# Mutating a nanobody against the Cas2 endoribonuclease

Target, the CRISPR-associated endoribonuclease Cas2 from the TACK group of archaea: MYTLVIYDIPDDGVRVKVSDLCKRFGLARIQKSAFLGDLSSSVRKELVAALRRVLGERDGNIQVFVICRADLSLRTVIGKPFHEYISEAGDLFV

Starting binder, a 114-residue nanobody: QVQLVESGGGLVQAGGSLRLSCAASGSVSIIRTMGWYRQAPGKQRELVAAIHIKGGPYYADSVKGRFTLSRDNAKNTVYLQMNSLKPEDTAVYYCNVLIGGEYWGQGTQVTVSS

Computed backbone of the complex, before any changes:
């Protein structure tokens, strides 16, 4: 199952910690505030718990979605992504 | 409590290699991620490489293809093999683990001379 993490966090320090957690759990960045990767449900629950701790009572929100492979294969990408996004997103289509 | 012991830093010429290690001891059965951050003088600490116990490694774009993270689960040790080192890699390297909260090593200096 694929896990999509998206967030809107005003504090730069908290935002870096959230993006670092996504990276440390093996998700690839697909947008400035969006990460996607193949996680088991147990690892996804661990990530959610870590994200909750980092955000705490601070402003912002984090949304975590579960997407099956079949539904992800229906994704349409429009526009030209950054070099960084191309590298990370390319792994998700293979 | 978890204790982190870092080793392997030092001075090396550009193009050279170093191998960093970070051994965790104590309550290690609950470690979820291990990895490395670095901080150059006057810069913010940045994530270099990390691995979740059930996943594959992450690498920062600036080190992909040059650095390799490996893990010895029996020893709860992570290694960072740093090849083709550049002066820009000069920094204090910190081991980091996630267990619920974060734990940091003391740091080990890596200096790459031109």
């Amino acid at each position: 199952m694929y896990t999509l993490v998206i967030y809107d966090i005003p504090d730069d320090g908290v935002r870096v910690k959230v993006s670092d957690l996504c990276k440390r759990f093996g998700l690839a960045r697909i947008q400035k505030s969006a990460f996607l990767g193949d996680l088991s449900s147990s690892v996804r629950k661990e990530l959610v718990a870590a994200l909750r701790r980092v955000l705490g009572e601070r402003d912002g929100n984090i949304q975590v979605f579960v997407i099956c492979r079949a539904d992800l294969s229906l994704r349409t990408v429009i526009g030209k992504p950054f070099h960084e996004y191309i590298s990370e997103a390319g792994d998700l289509f293979v | 409590q978890v204790q982190l012991v870092e080793s392997g830093g030092g001075l090396v010429q550009a193009g050279g290699s170093l191998r960093l290690s970070c051994a965790a001891s104590g309550s290690v059965s609950i470690i979820r991620t291990m990895g490395w951050y670095r901080q150059a003088p006057g810069k913010q600490r940045e994530l270099v490489a990390a691995i979740h116990i059930k996943g594959g490694p992450y690498y920062a774009d600036s080190v992909k293809g040059r650095f390799t993270l490996s893990r010895d689960n029996a020893k709860n040790t992570v290694y960072l093999q740093m090849n083709s080192l550049k002066p820009e890699d000069t920094a204090v390297y910190y081991c980091n683990v996630l267990i619920g909260g974060e734990y940091w090593g003391q740091g080990t200096q890596v200096t790459v001379s031109s």

Residues are numbered sequentially along each chain, not by an antibody scheme, and belong to the nanobody unless marked as Cas2's or the target's. All structures and effects on binding were computed with a structure prediction model, and none was measured.

The site was a helical surface of Cas2. In the starting model, the target's Arg24 made hydrogen bonds with Thr33 of CDR1 and Asn96 of CDR3, formed a salt bridge with Glu102, and packed against Leu47 and Ala50. Thr33, His52 and Leu98 lay against Cas2 Phe25, while Arg32 and His52 engaged Cas2 Glu46. Elsewhere, Tyr37 bonded to Cas2 Asp20, Tyr58 rested on Cas2 Lys23, Lys54 met Cas2 Val43, and the Gly100 backbone bonded to Cas2 Arg53.

A script chose the mutations, making each mutant from the running best, which at first was the starting design.

## 1. Ile51 to Leu, Asn96 to Gln and Gly100 to Phe

Changing Ile51 to Leu, Asn96 to Gln and Gly100 to Phe had a strongly negative predicted effect. Ile51 in CDR2 had only grazed Cas2 Arg24, whereas Asn96 and Gly100 had supplied hydrogen bonds to Cas2 Arg24 and Arg53, respectively. The mutant could not be placed reliably on the target, and this result alone could not show which mutation was responsible.

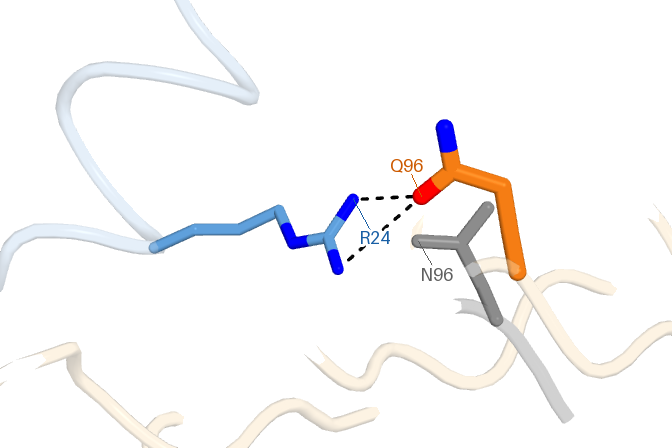
Asn96 to Gln beside Cas2 Arg24, with the old side chain in gray, the new one in orange and target residues in blue. Throughout, dashed lines are the polar contacts of just the one model drawn; some don't hold up in repeat predictions, and the text doesn't count them.

## 2. Tyr58 to Thr

Mutating Tyr58 to Thr in CDR2 was predicted to destabilize the complex severely. The tyrosine had packed against Cas2 Lys23, and without it no dependable binding mode emerged. An aromatic ring offers a broad surface for the hydrocarbon stem of a lysine, which the short threonine probably could not replace.

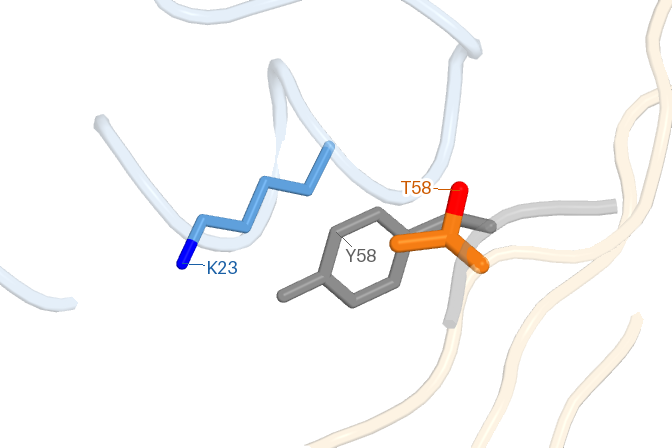
Tyr58 to Thr beside Cas2 Lys23.

## 3. Arg32 to Gly and Leu98 to Ile

Arg32 to Gly combined with Leu98 to Ile was predicted to be deleterious. Glycine gave up the packing and salt bridge with Cas2 Glu46, while Ile98 kept leucine's contact with Cas2 Phe25 and also met Cas2 Arg24. The nanobody shifted: Tyr37 gained a hydrogen bond to Cas2 Arg24, but Thr33 lost its bond to that residue and His52 lost its bond to Cas2 Glu46. Either mutation could have contributed.

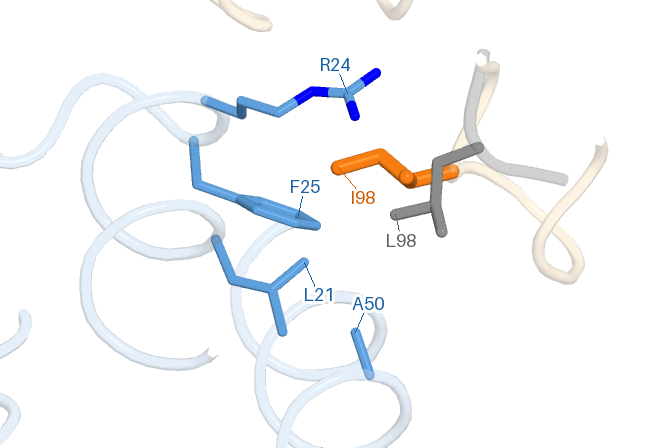
Leu98 to Ile among Cas2 Leu21, Arg24, Phe25 and Ala50.

## 4. Asn96 to Asp

With Asn96 mutated to Asp, predicted binding was greatly reduced. The hydrogen bond to Cas2 Arg24 became a salt bridge, which might look like an upgrade. However, Thr33 lost its hydrogen bond to that arginine and its packing on Cas2 Arg24 and Phe25. Glu102 already offered the arginine a countercharge, so another acid may have added little while disturbing the surrounding fit.

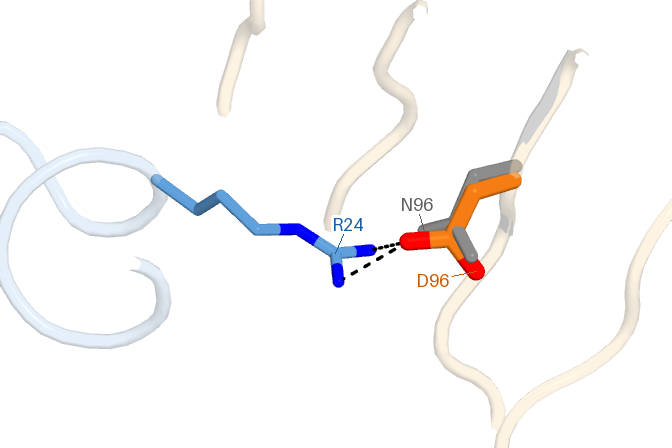
Asn96 to Asp beside Cas2 Arg24.

## 5. His52 to Tyr

The predicted effect of His52 to Tyr was strongly negative. Histidine had packed on Cas2 Phe25 and Val43 and hydrogen-bonded to Cas2 Glu46. Tyrosine lay against Cas2 Phe25 and Gly26 instead, and the bond from Thr33 to Cas2 Arg24 disappeared too. The larger ring apparently could not fit where the compact imidazole had done both polar and nonpolar work.

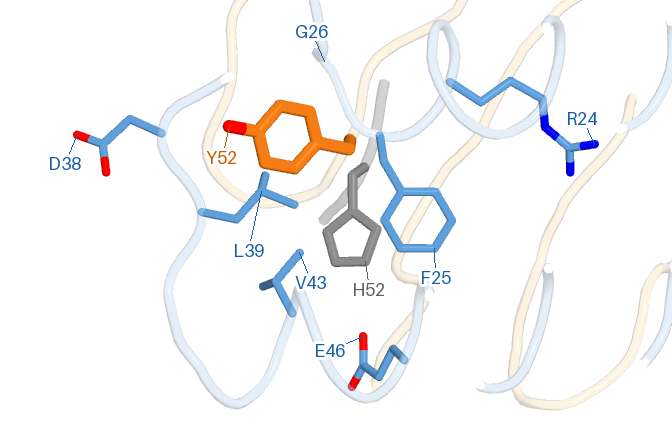
His52 to Tyr with nearby Cas2 residues, including Phe25, Gly26, Val43 and Glu46.

## 6. Tyr58 to Trp, Asn96 to Thr and Leu98 to Ile

A mutant carrying Tyr58 to Trp, Asn96 to Thr and Leu98 to Ile was predicted to destabilize the complex markedly. Each new residue kept its predecessor's contact, with Cas2 Lys23, Arg24 and Phe25, respectively. Ile98 and Tyr37 also came to pack on Cas2 Arg24, and Arg32 on Cas2 Val43. Yet the hydrogen bonds from Thr33 to Cas2 Arg24 and from His52 to Cas2 Glu46 were lost, suggesting that conservative swaps can unsettle neighbors while preserving their own contacts.

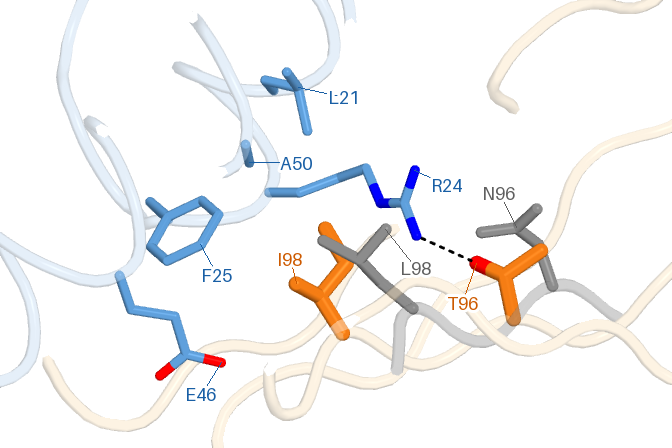
Leu98 to Ile and Asn96 to Thr near Cas2 Arg24, Phe25 and Glu46.

## 7. Asn96 to Gln

On its own, Asn96 to Gln was predicted to be highly deleterious. The asparagine had hydrogen-bonded to Cas2 Arg24, but the mutant yielded no trustworthy complex. Glutamine carries the same amide one methylene farther out, so reach probably mattered here as well as chemistry. This mutation may have been enough to account for mutant 1.

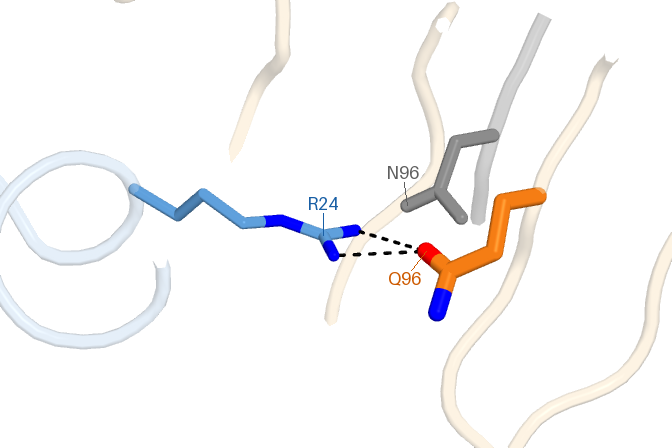
Asn96 to Gln next to Cas2 Arg24.

## 8. Gly100 to Thr

Gly100 to Thr improved predicted binding, and this mutant became the running best. The hydrogen bond to Cas2 Arg53 survived, since it used the backbone, and Tyr37 gained one to Cas2 Arg24. Threonine restricts the backbone more than glycine does and may have steadied CDR3, although the contacts did not establish this.

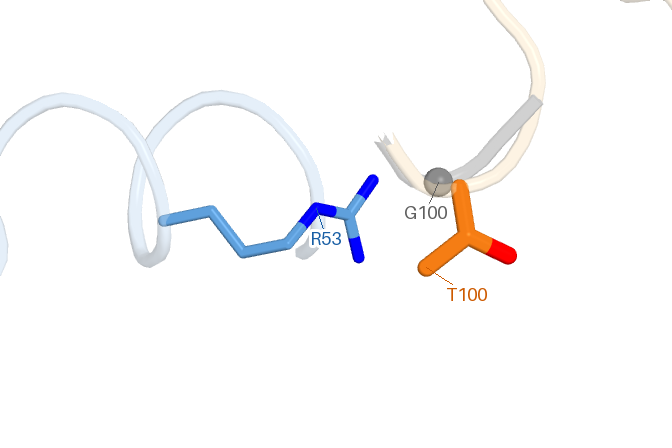
Gly100 to Thr beside Cas2 Arg53.

## 9. Arg32 to Asn and Ile99 to His

Pairing Arg32 to Asn with Ile99 to His had a negative predicted effect. Asn32 replaced the packing and salt bridge at Cas2 Glu46 with a hydrogen bond, while His99, like the isoleucine, only brushed Cas2 Arg53. Thr33 lost its bond to Cas2 Arg24 and its packing on Cas2 Phe25, and Thr100 let go of Cas2 Arg53. As in mutant 3, a short neutral residue at 32 may have suited the target's glutamate poorly, but neither mutant tested that alone.

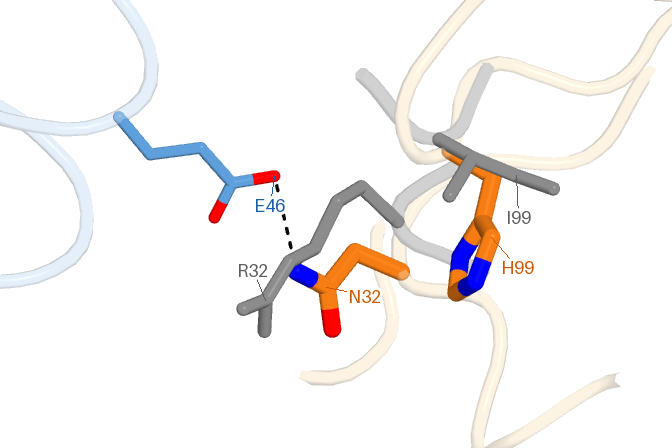
Arg32 to Asn and Ile99 to His, with Cas2 Glu46.

## 10. Ala50 to Pro

Predicted binding was sharply reduced by Ala50 to Pro. The small alanine had packed on Cas2 Arg24, and the mutant had no convincing placement. Proline lacks a backbone NH and fits poorly within a β-strand, so it may have distorted the start of CDR2.

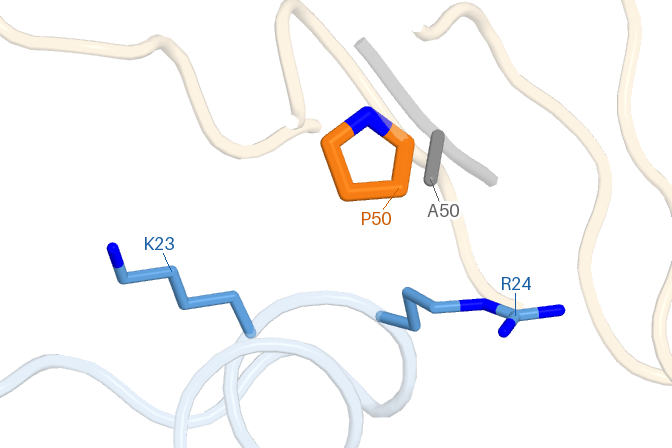
Ala50 to Pro near Cas2 Lys23 and Arg24.

## 11. Leu98 to Ile

Leu98 to Ile, now made alone, was predicted to be strongly destabilizing. Leucine had packed on Cas2 Phe25, and this time the model could not settle on a complex. Isoleucine branches closer to the backbone, which may have spoiled the fit. Mutants 3 and 6 also carried it and lost ground, though the contacts did not explain why the loss was milder in mutant 3.

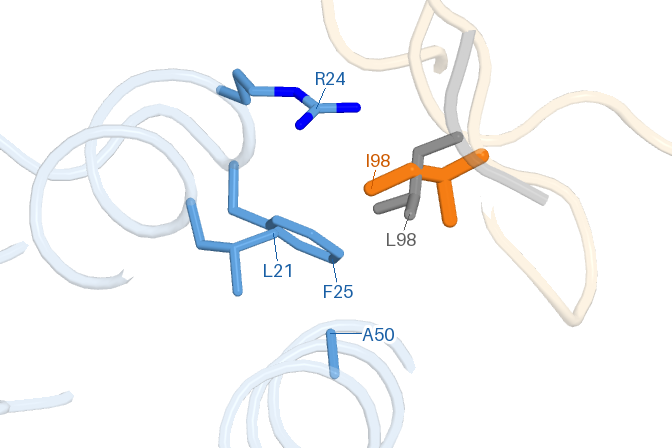
Leu98 to Ile with Cas2 Leu21, Arg24, Phe25 and Ala50 around it.

## 12. Tyr58 to Arg, Val97 to Ile and Glu102 to Ser

Together, Tyr58 to Arg, Val97 to Ile and Glu102 to Ser had a large negative predicted effect. Val97 had made no lasting target contact, but the other mutations removed the ring on Cas2 Lys23 and the acid paired with Cas2 Arg24. No reliable pose was found. Adding a positive charge and removing a negative one near these basic residues was plausibly unfavorable, though the effects could not be separated.

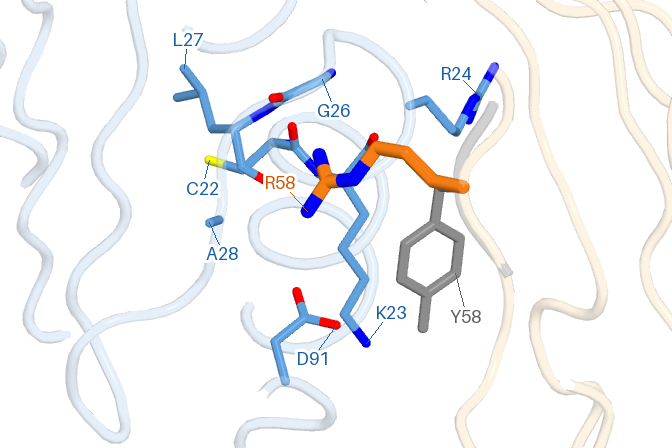
Tyr58 to Arg, laid onto the earlier design's pose, near Cas2 Lys23, Arg24 and Leu27.

## 13. Ile30 to Asn and Arg32 to Lys

The CDR1 mutations Ile30 to Asn and Arg32 to Lys were predicted to stabilize the complex, and both entered the running best. Position 30 had no persistent target contact before or after. Lys32 stayed long and positive and still packed on Cas2 Glu46, though without the salt bridge. His52 gained a backbone-to-backbone hydrogen bond with Cas2 Arg24, while Thr33 and Tyr37 lost their bonds to that residue. These exchanges did not clearly explain the gain, but they showed that the Thr33 bond was not indispensable.

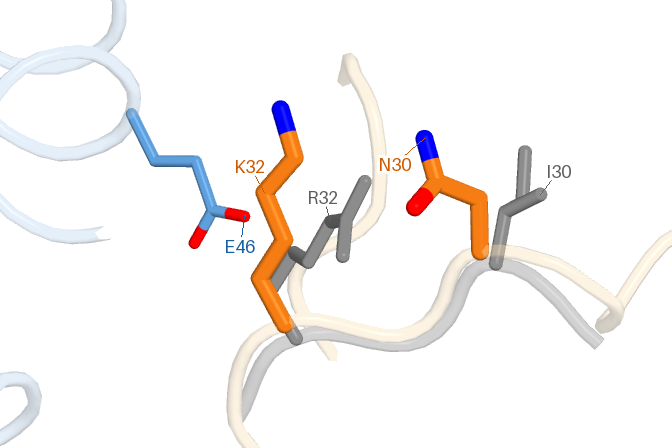
Arg32 to Lys and Ile30 to Asn, with Cas2 Glu46.

## 14. Ile53 to Arg, Gly101 to Glu and Glu102 to Asp

The combination of Ile53 to Arg, Gly101 to Glu and Glu102 to Asp was predicted to be beneficial and became the running best. Neither Ile53 nor Gly101 had contacted the target consistently. The nanobody's new Arg53 formed a salt bridge with Cas2 Glu46, Glu101 lightly touched the target's own Arg53, and the shorter Asp102 kept the salt bridge with Cas2 Arg24. Thr33 regained its bond to Cas2 Arg24 as the His52 backbone bond disappeared. Better charge matching was a likely explanation, though no single mutation could be credited.

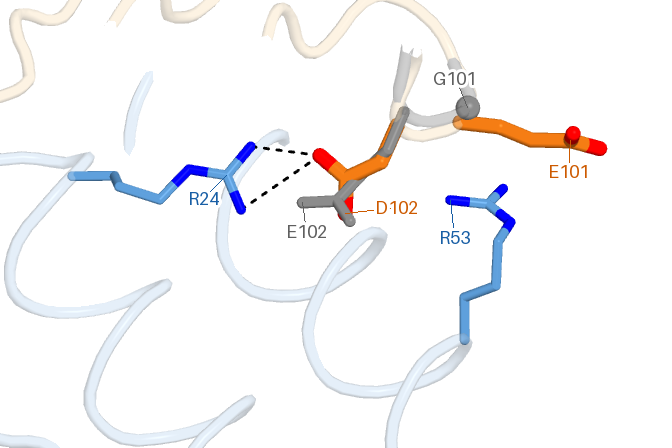
Glu102 to Asp and Gly101 to Glu, with Cas2 Arg24 and Arg53.

## 15. Ile51 to Trp, Lys54 to Arg and Asp102 to Pro

Introducing Ile51 to Trp, Lys54 to Arg and Asp102 to Pro greatly reduced predicted binding. Arg54 kept the packing on Cas2 Val43 and added a hydrogen bond to Cas2 Ser42, and Thr100 gained packing on Cas2 Arg53. But Trp51 lost isoleucine's faint contact with Cas2 Arg24, and Pro102 abolished the salt bridge there. Thr33 also lost its bond to Cas2 Arg24 and its packing on Cas2 Phe25, and His52 its bond to Cas2 Glu46. Gains at the rim apparently could not offset losses at the center.

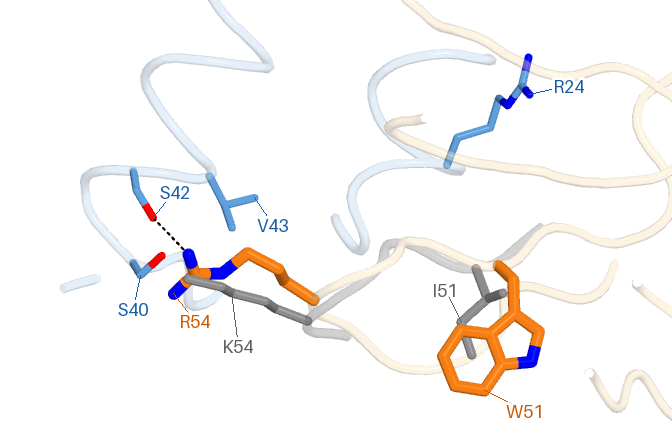
Lys54 to Arg and Ile51 to Trp, with Cas2 Arg24, Ser42 and Val43.

## 16. Leu98 to Phe, Thr100 to Ala and Asp102 to Asn

The CDR3 mutations Leu98 to Phe, Thr100 to Ala and Asp102 to Asn were together predicted to be very deleterious. Phe98 stayed on Cas2 Phe25 and extended to Cas2 Ala50, but Ala100 lost the backbone bond to Cas2 Arg53. Asn102 kept only a hydrogen bond in place of the salt bridge with Cas2 Arg24, and Thr33 lost its bond there. The weakened polar contacts may have outweighed the extra packing.

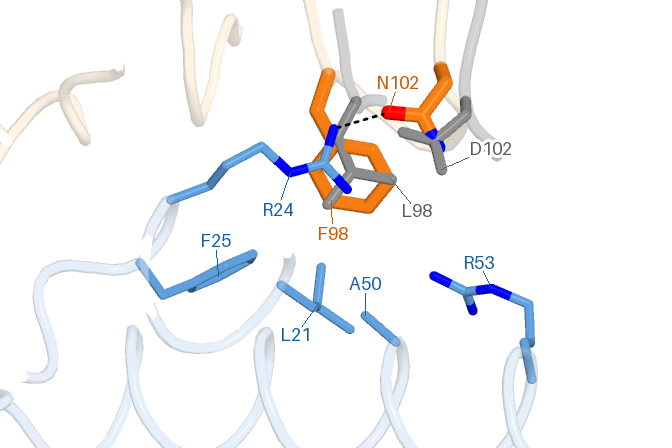
Leu98 to Phe and Asp102 to Asn near Cas2 Arg24, Phe25, Ala50 and Arg53.

## 17. Tyr58 to Trp, Ile99 to Phe and Asp102 to Glu

For Tyr58 to Trp with Ile99 to Phe and Asp102 to Glu, the predicted effect was negative. Trp58 still packed on Cas2 Lys23, position 99 remained without a stable target contact, and Glu102 preserved the salt bridge with Cas2 Arg24. The contacts offered no explanation for the decline.

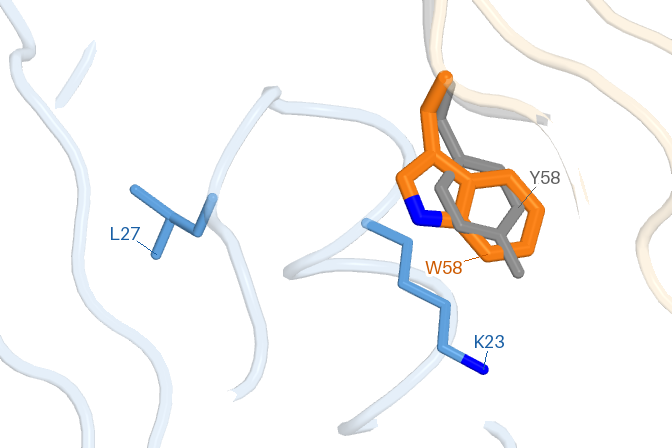
Tyr58 to Trp near Cas2 Lys23 and Leu27.

## The best design

Mutant 14 was best overall, with a confidently modelled interface and much better predicted binding than the start. It carried Ile30 to Asn, Arg32 to Lys, Ile53 to Arg, Gly100 to Thr, Gly101 to Glu and Glu102 to Asp. In its model, framework Asp61 also hydrogen-bonded to Cas2 Ser87, though close to the like-charged Cas2 Glu88.

Final sequence: QVQLVESGGGLVQAGGSLRLSCAASGSVSNIKTMGWYRQAPGKQRELVAAIHRKGGPYYADSVKGRFTLSRDNAKNTVYLQMNSLKPEDTAVYYCNVLITEDYWGQGTQVTVSS

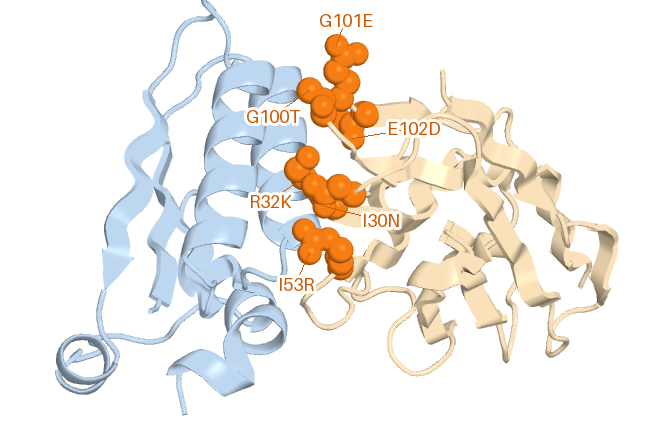
The whole final complex, with Cas2 in pale blue, the nanobody in pale orange and side chains that differ from the start as orange spheres.

## What Cas2 wanted from a binder

The predictions favored a close fit around Cas2 Arg24 and Phe25: a short neutral amide at 96, leucine at 98, a compact histidine at 52, a small alanine at 50 and an acid at 102. Tyr58 supplied an aromatic surface for Cas2 Lys23. Thr33, Tyr37 and Leu47 completed this face but were never mutated.

Around that core, the favored designs placed long basic side chains at 32 and 53 near Cas2 Glu46, and Thr100 and Glu101 near Cas2 Arg53. Of these, only Thr100 was tested alone.

The predictions argued against lengthening or charging Asn96, isoleucine at 98, tyrosine at 52, proline at 50 and threonine at 58. Less directly, they disfavored removing the charge at 32 or 102. A new salt bridge or extra packing was no guarantee of better predicted binding when neighboring residues lost their hold on the target.